The binder covers a surface of a Roseivirga thioesterase domain-containing protein made up of several strands, a helix near the N-terminus and neighbouring loops. It is a 94-residue minibinder that meets this target with two helices. Every structure here, and every gain, loss or lack of change in binding, is a computational estimate rather than a measurement.

Target sequence: MSLEHYRNLENMFHAAPIQKILSGAEMKVSEGKATYKLAIKQDYFHAAEAMHGAIYFKMLDDAAYFAAASMESTYFLLTKTYNIEFIRPVLIDQLIAVGEIISVEENRFLSKSSIQNSARKVVATGEGIFVRSKKLLANQGGYLPLI

Starting binder: GREEIKRLDRQYSRVSVEIFKLFKQLEPLDKIEAALAAAGISPSSPEGKAVDAIEAQKVAEYDRLEARDTELHKQLYAAMAALAASGDDDDDDQ

Predicted structure:
Amino acid sequence: MSLEHYRNLENMFHAAPIQKILSGAEMKVSEGKATYKLAIKQDYFHAAEAMHGAIYFKMLDDAAYFAAASMESTYFLLTKTYNIEFIRPVLIDQLIAVGEIISVEENRFLSKSSIQNSARKVVATGEGIFVRSKKLLANQGGYLPLI
Amino acid sequence: GREEIKRLDRQYSRVSVEIFKLFKQLEPLDKIEAALAAAGISPSSPEGKAVDAIEAQKVAEYDRLEARDTELHKQLYAAMAALAASGDDDDDDQ
């Protein structure tokens, strides 16, 4: 896979409308790997004043997703399934999620991901299955322009 | 130009891989610390101190590489933006 592909995926991540809600995020992509950094705000908390499970999922899913997407230069991938283990609550902190491709089959990308807090403790883990959609990456906002 | 971007991209990618390795090395240490705590083994014990020392070394290296990674990322994206703004993409296309 070309270095242009990885930079294009990063641009696509940052251009996605959801990133206006989860602002200040950083996505880094390399072959079979992704790193997703996010500063956790009080706005992400559930009623018991800790980070909502949805934010865990967003970080885990995108880290695993972009690790898988690094292996596919033509089609936009979709998350088919994702399994999560929640390990530690999160308050105001800086989180880092990493994703890693495990296997690529015909139309089945298996990736895993985990999140560490600023103390380098694991707060959640999981794995997901991703599949090709009918949409081309070249047509998605932010994927082009190339370098 | 394009040569500078390629050089920065190689450095950025190399540092990113090393950070990923350290991230994965820290995961087992977290599990070991949890197991020691569950067994009632004090953090001040020889076992606890040994794990803490290994963790501190890896965290320090992680933080150093993260600072370098952040700087390389800024330089790479600034170089890509400067190239796009100058129109040099047209000069390199054949």

Each variant is compared with the parent, the best design up to that point. Replacements are always in the binder.

## Variant 1: D9G

Asp9, on the binder's first helix, rests against target Leu3 and forms a salt bridge with target Arg7. Computed binding goes down sharply with D9G, and no reliable pose emerges. Glycine offers neither charge nor side-chain packing, and it may also loosen the helix.

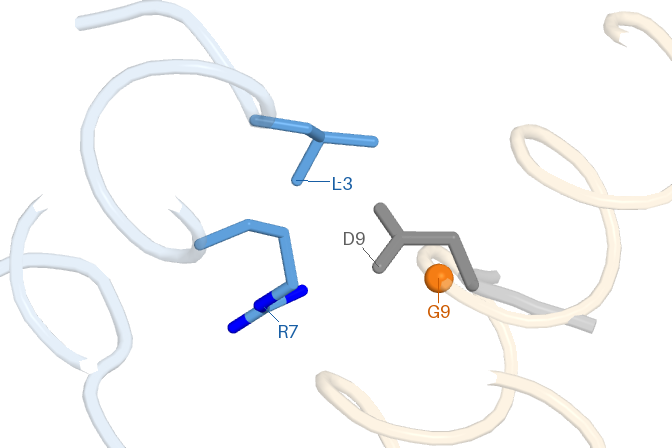
D9G laid onto the parent's pose near target Leu3 and Arg7, with the old side chain gray, the new one orange and target residues blue. These views use one predicted model apiece and draw its polar contacts as dashes; the text goes by what most predictions agree on, which may be fewer bonds.

## Variant 2: F23Q

Phe23, further along that helix, lies on target Ile96, Val98, Ser114 and Gln116. F23Q is predicted to be strongly deleterious, leaving the binder's placement uncertain. This partly hydrophobic patch of strands probably needs more cover than polar glutamine provides.

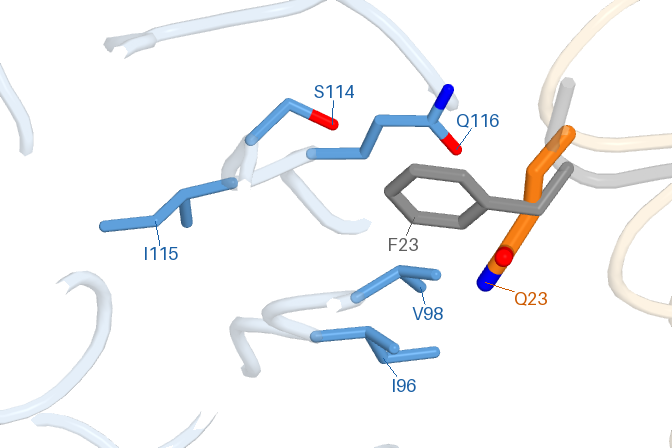
F23Q with target Ile96, Val98, Ser114 and Gln116.

## Variant 3: D30E+G48S+Y77F

Binder Asp30 pairs with target Arg88, touches Lys121 and hydrogen-bonds to the Val122 backbone. On the binder's second helix, Gly48 has no lasting contact, while Tyr77 leans on target Arg7 and hydrogen-bonds to Glu10. The variant is expected to be a much weaker binder, with no dependable pose. A longer acid at 30 or the missing hydroxyl at 77 could be responsible, but the effects cannot be separated.

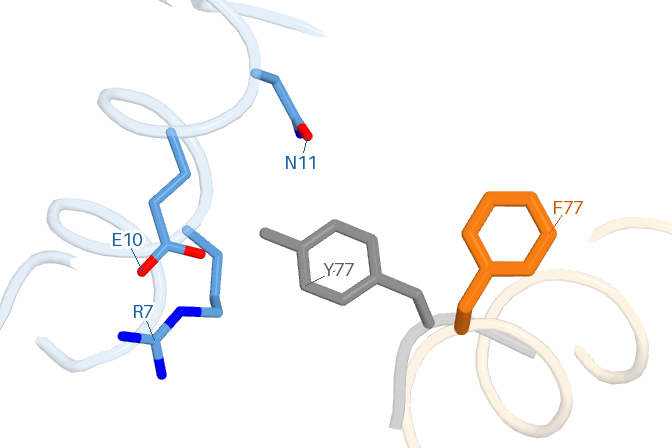
Y77F laid onto the parent's pose near target Arg7, Glu10 and Asn11.

## Variant 4: T70D

Thr70, on the second helix, only grazes target Lys28 and Lys37. With T70D, computed binding goes up, and this becomes the parent. Asp70 forms a salt bridge with target Lys28, which apparently outweighs its closeness to negatively charged Glu26. Binder His73 also gains a hydrogen bond to target Glu10.

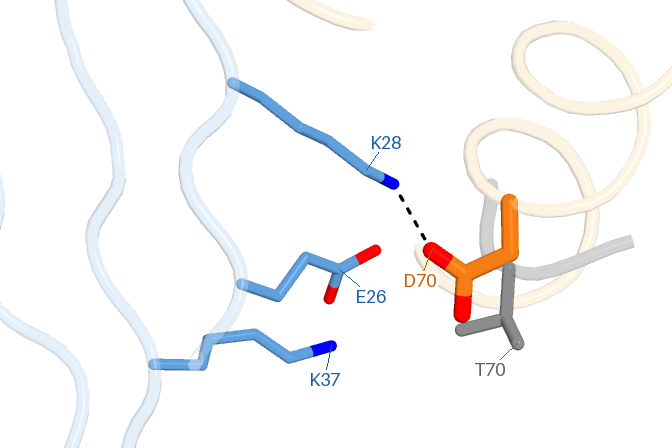
T70D with target Glu26, Lys28 and Lys37.

## Variant 5: L26S+E33Q

Binder Leu26 lies against target Arg120, and binder Glu33 pairs with Lys121 in the same target loop. The combination is predicted to weaken binding. Ser26 hydrogen-bonds to target Gln116 and Gln33 to Lys121, but these bonds seem not to repay the lost packing and charge pairing.

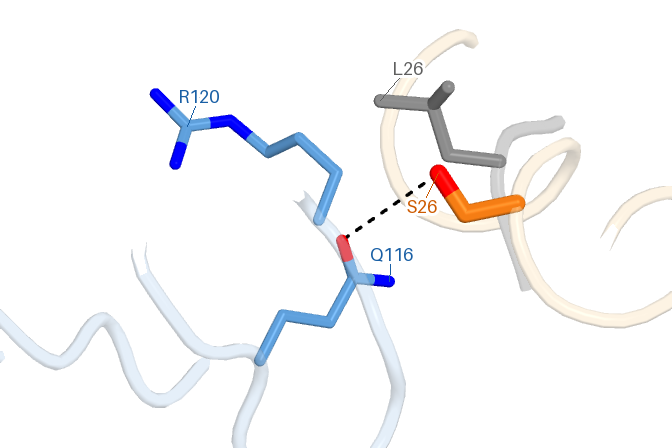
L26S with target Gln116 and Arg120.

## Variant 6: F23L+Y62Q

Binder Phe23 covers the patch around target Val98, and binder Tyr62 lies on target Ile96 and Arg120. Computed binding goes down. Leu23 reaches only Val98, while Gln62 touches and hydrogen-bonds to Arg120 but leaves Ile96. Removing both rings probably leaves the patch poorly covered.

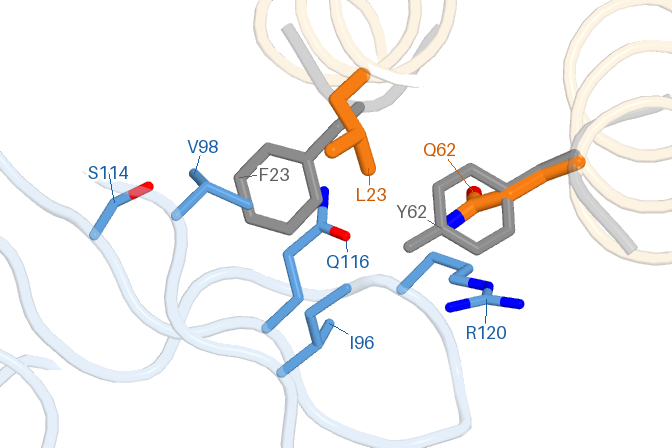
F23L+Y62Q with target Ile96, Val98 and Arg120.

## Variant 7: E27M+H73Q+Y77H

Binder Glu27 hydrogen-bonds to target Ser114 and touches Val122. Binder His73 and Tyr77 both hydrogen-bond to target Glu10, and lean on Lys28 and Arg7 respectively. These replacements are predicted to weaken binding greatly, and the pose becomes unreliable. Disturbing hydrogen bonds in two separate regions may be too costly, though no replacement can be singled out.

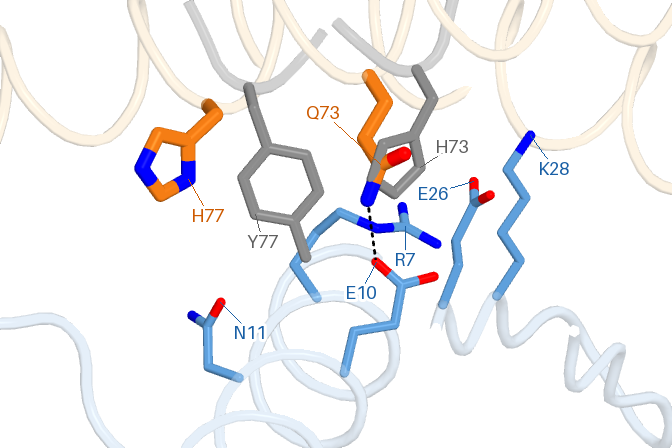
H73Q+Y77H with target Arg7, Glu10 and Lys28.

## Variant 8: F23Y+E27S+Y77D

In the parent, Phe23 sits on the target's strands, Glu27 bonds to target Ser114, and Tyr77 holds target Arg7 and Glu10. This variant is expected to be a weaker binder. Tyr23 adds hydrogen bonds to Ser114 but leaves Ile96, and Ser27 merely brushes Val122. Asp77 pairs with Arg7 while binder Asp9 loses that partner, so the new salt bridge may be only an exchange.

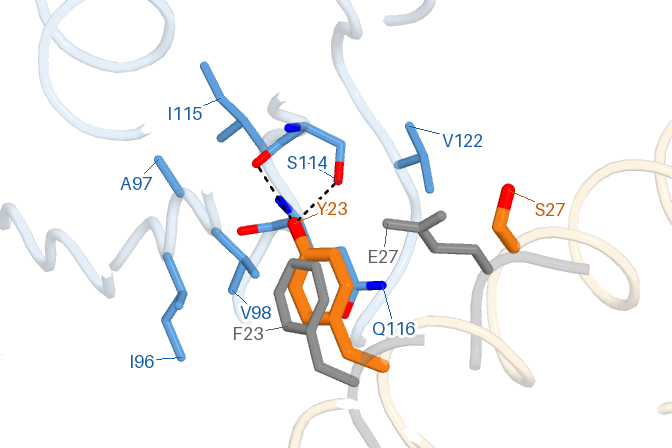
F23Y+E27S with target Val98, Ser114, Gln116 and Val122.

## Variant 9: F20E+K24R

Binder Phe20 spans target Lys33, Val98 and Glu100. Binder Lys24 pairs with Glu100 but sits near the like charge of target Lys112. Together the replacements are predicted to be deleterious. Arg24 keeps the salt bridge and hydrogen-bonds to target Ser114 and the Val98 backbone. Glu20 pairs with Lys33 but brings negative charge close to Glu100, a plausible cost.

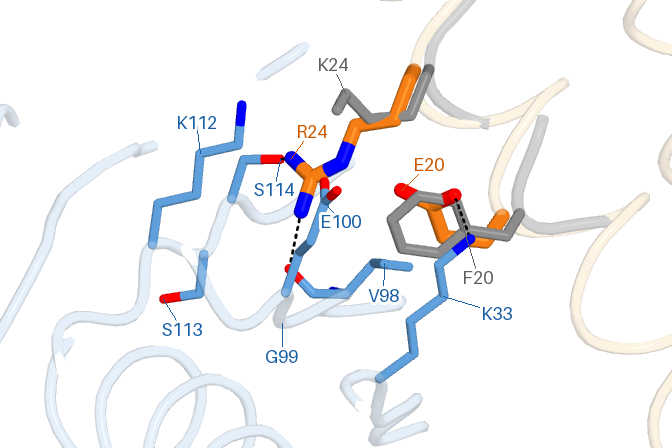
F20E+K24R with target Lys33, Val98, Glu100 and Ser114.

## Variant 10: K24L+D30E+M80K

Binder Lys24 and Asp30 form salt bridges with target Glu100 and Arg88 respectively, and binder Met80 rests on target Arg7 and Leu146. Computed binding goes down steeply, with no trustworthy pose. Leu24 cannot pair with a charge, and Lys80 could repel Arg7. D30E also appeared in variant 3, which makes it suspect without isolating it.

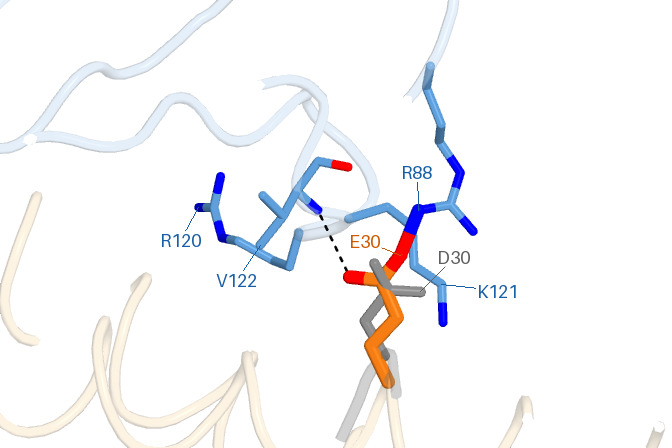
D30E with target Arg88, Lys121 and Val122.

## Variant 11: Y77D

Binder Tyr77 lies against target Arg7 and hydrogen-bonds to its backbone and to Glu10. On its own, Y77D is predicted to weaken binding. Asp77 makes no lasting contact here, and even its salt bridge in variant 8 came with an overall loss. Tyrosine's reach, ring and hydroxyl seem to suit this target helix better.

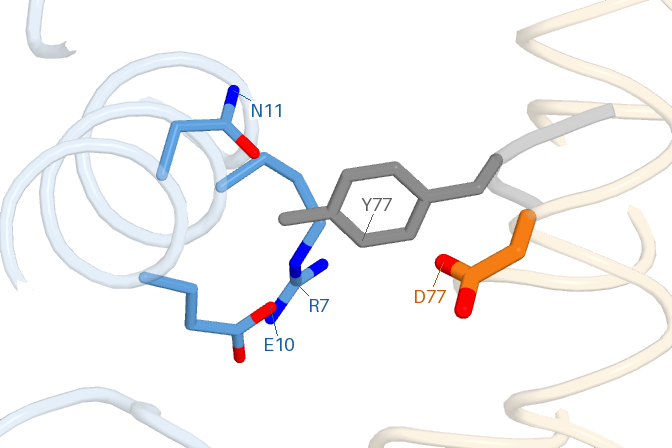
Y77D with target Arg7, Glu10 and Asn11.

## Variant 12: S13N+S16H

Neither Ser13 nor Ser16, on the first helix, makes steady contact with the target. The variant is expected to be a much stronger binder and becomes the parent. Asn13 touches target Leu3 and hydrogen-bonds to Ser30. His16 lies across target Lys28, Val29, Ser30 and Thr35, hydrogen-bonding to the last two. The larger side chains probably fill a gap while satisfying polar groups, though their separate contributions are unknown.

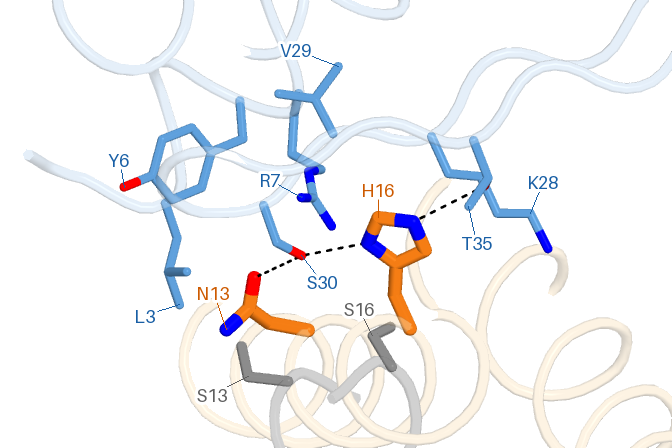
S13N+S16H with target Leu3, Lys28, Val29, Ser30 and Thr35.

## Variant 13: E27M

In the new parent, Glu27 hydrogen-bonds to target Ser114. E27M alone is predicted to be highly deleterious. Met27 finds no stable partner, and binder Phe23 loses its backbone hydrogen bond to target Gln116. Glutamate's bond likely helps seat this stretch of helix, and the result may partly explain variant 7.

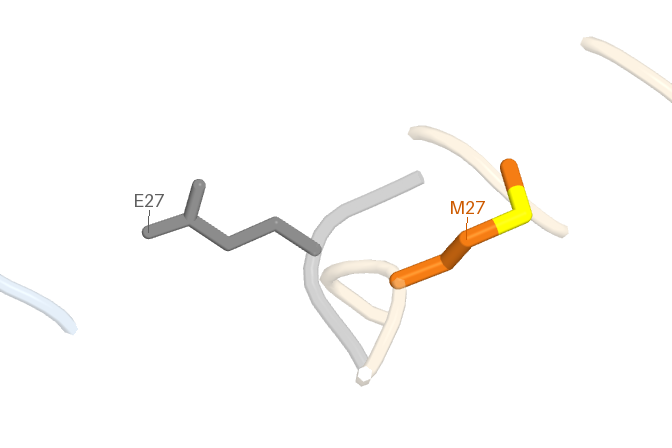
E27M, with the parent laid onto the new pose and no target residue close enough to draw.

## Variant 14: E66D

Glu66, on the second helix, pairs with target Lys37 and lies near target Glu26. Computed binding goes down with E66D. Asp66 keeps the salt bridge, so the local contacts do not explain the loss. Further away, binder Asn13 loses target Leu3 and Ser30, which may reflect a shifted pose.

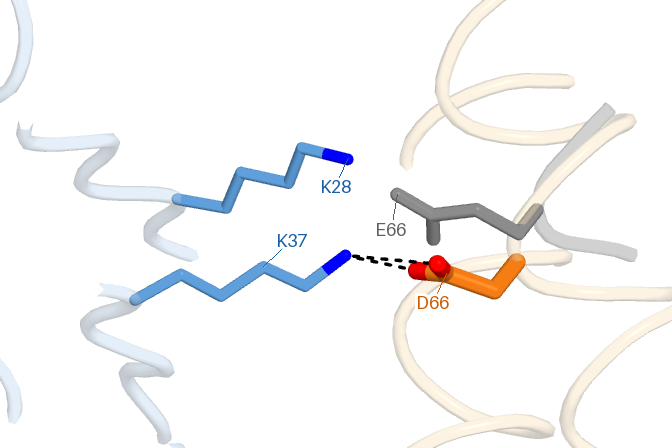
E66D with target Lys28 and Lys37.

## Variant 15: E27M+A34V

Binder Glu27 bonds to target Ser114, while binder Ala34 has no regular contact. The pair is predicted to weaken binding substantially. Met27 only skims target Ser114, Gln116 and Val122, and Val34 just reaches Arg88. Such light contacts apparently cannot replace the hydrogen bond, consistent with variant 13.

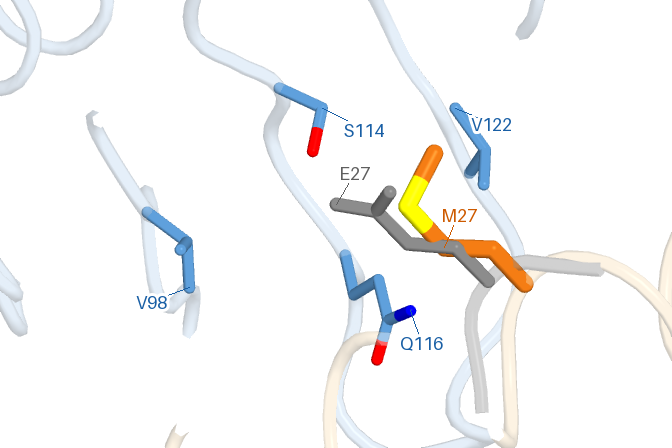
E27M with target Ser114, Gln116 and Val122.

## Variant 16: F20V+V59I+D69Q

Binder Phe20 covers target Lys33, Val98, Gly99 and Glu100. Binder Val59 touches target Arg120, and binder Asp69 pairs with target Lys28. The combination is predicted to be beneficial and becomes the parent. Val20 retains all those neighbours except Gly99, Ile59 stays on Arg120, and Gln69 touches Lys28 without a salt bridge. Elsewhere, binder Arg2 gains a salt bridge to target Glu4, and binder Tyr12 a hydrogen bond to Glu10. The binder may settle slightly differently, but no single replacement can take credit.

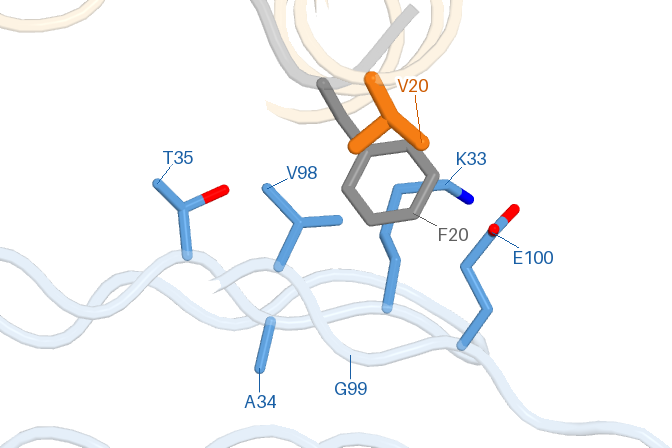
F20V with target Lys33, Val98, Gly99 and Glu100.

## Variant 17: E66D

Glu66 in this parent both touches and pairs with target Lys37. This time E66D is predicted to be neutral. Asp66 again preserves the salt bridge. Either acid can evidently reach Lys37, so the cost seen in variant 14 may depend on the surrounding design.

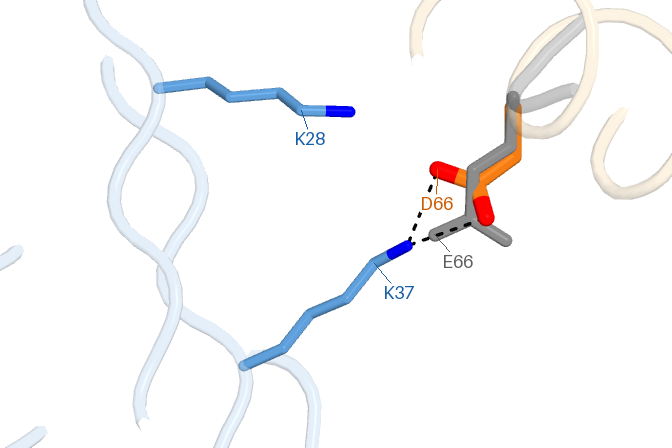
E66D with target Lys28 and Lys37.

## Variant 18: F23Y+Y62F

Binder Phe23 lies on target Ile96, Val98, Ser114 and Gln116, and binder Tyr62 on Ile96 and Arg120. The variant is expected to be a weaker binder. Tyr23 adds hydrogen bonds to Ser114 and the nearby target backbone, Phe62 keeps the same neighbours, and binder Arg2 loses target Glu4. Burying a hydroxyl at 23 may cost more than its bonds return, but the contacts do not settle the cause.

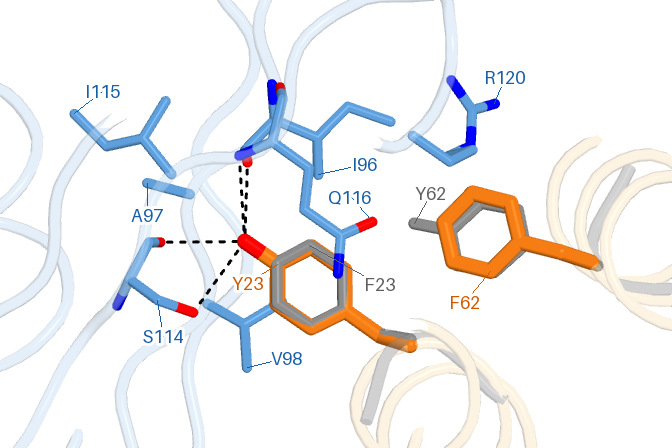
F23Y+Y62F with target Ile96, Val98, Ser114, Gln116 and Arg120.

## What the target wants

The best design is variant 16, which carries S13N+S16H+F20V+V59I+D69Q+T70D. It has a confidently modelled interface and is expected to be a much stronger binder than the starting design.

Final binder: GREEIKRLDRQYNRVHVEIVKLFKQLEPLDKIEAALAAAGISPSSPEGKAVDAIEAQKIAEYDRLEARQDELHKQLYAAMAALAASGDDDDDDQ

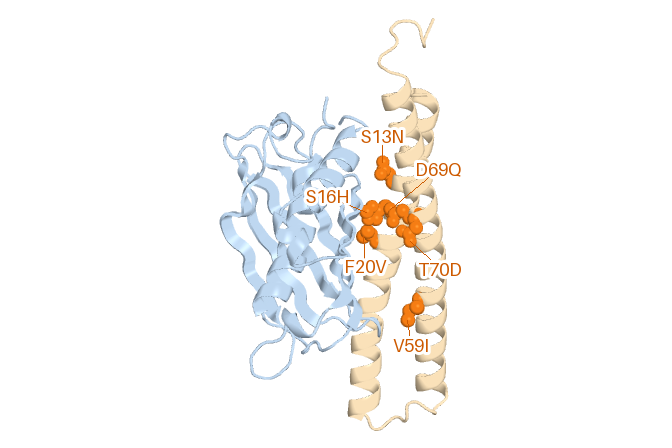
The final complex, with the target pale blue, the binder pale orange and side chains that differ from the start as orange spheres.

On the binder's first helix, the predictions favor phenylalanine at 23 over target Ile96 and Val98, and glutamate at 27 for target Ser114. They also favor Asn13 with His16, polar side chains large enough to reach target Ser30 and, for histidine, Thr35. Position 20 can be a compact hydrophobic residue, at least alongside Ile59 and Gln69.

Around this centre, the predictions favor binder acids facing the target's basic residues: Asp9 for Arg7, Asp70 for Lys28 and, less certainly, Asp30 for Arg88 and Glu33 for Lys121. Glutamate is the safer acid at 66, facing target Lys37. Binder Tyr77 suits target Arg7 and Glu10, while binder Leu26, Ile59 and Tyr62 surround target Arg120.

The clearest replacements to avoid are glycine at 9, glutamine at 23, methionine at 27 and aspartate at 77. Leucine or tyrosine at 23, glutamate at 20 and glutamate at 30 are doubtful, having appeared only in combinations with lower computed binding. An added hydrogen bond or salt bridge is no guarantee of a predicted gain, especially when it displaces existing packing.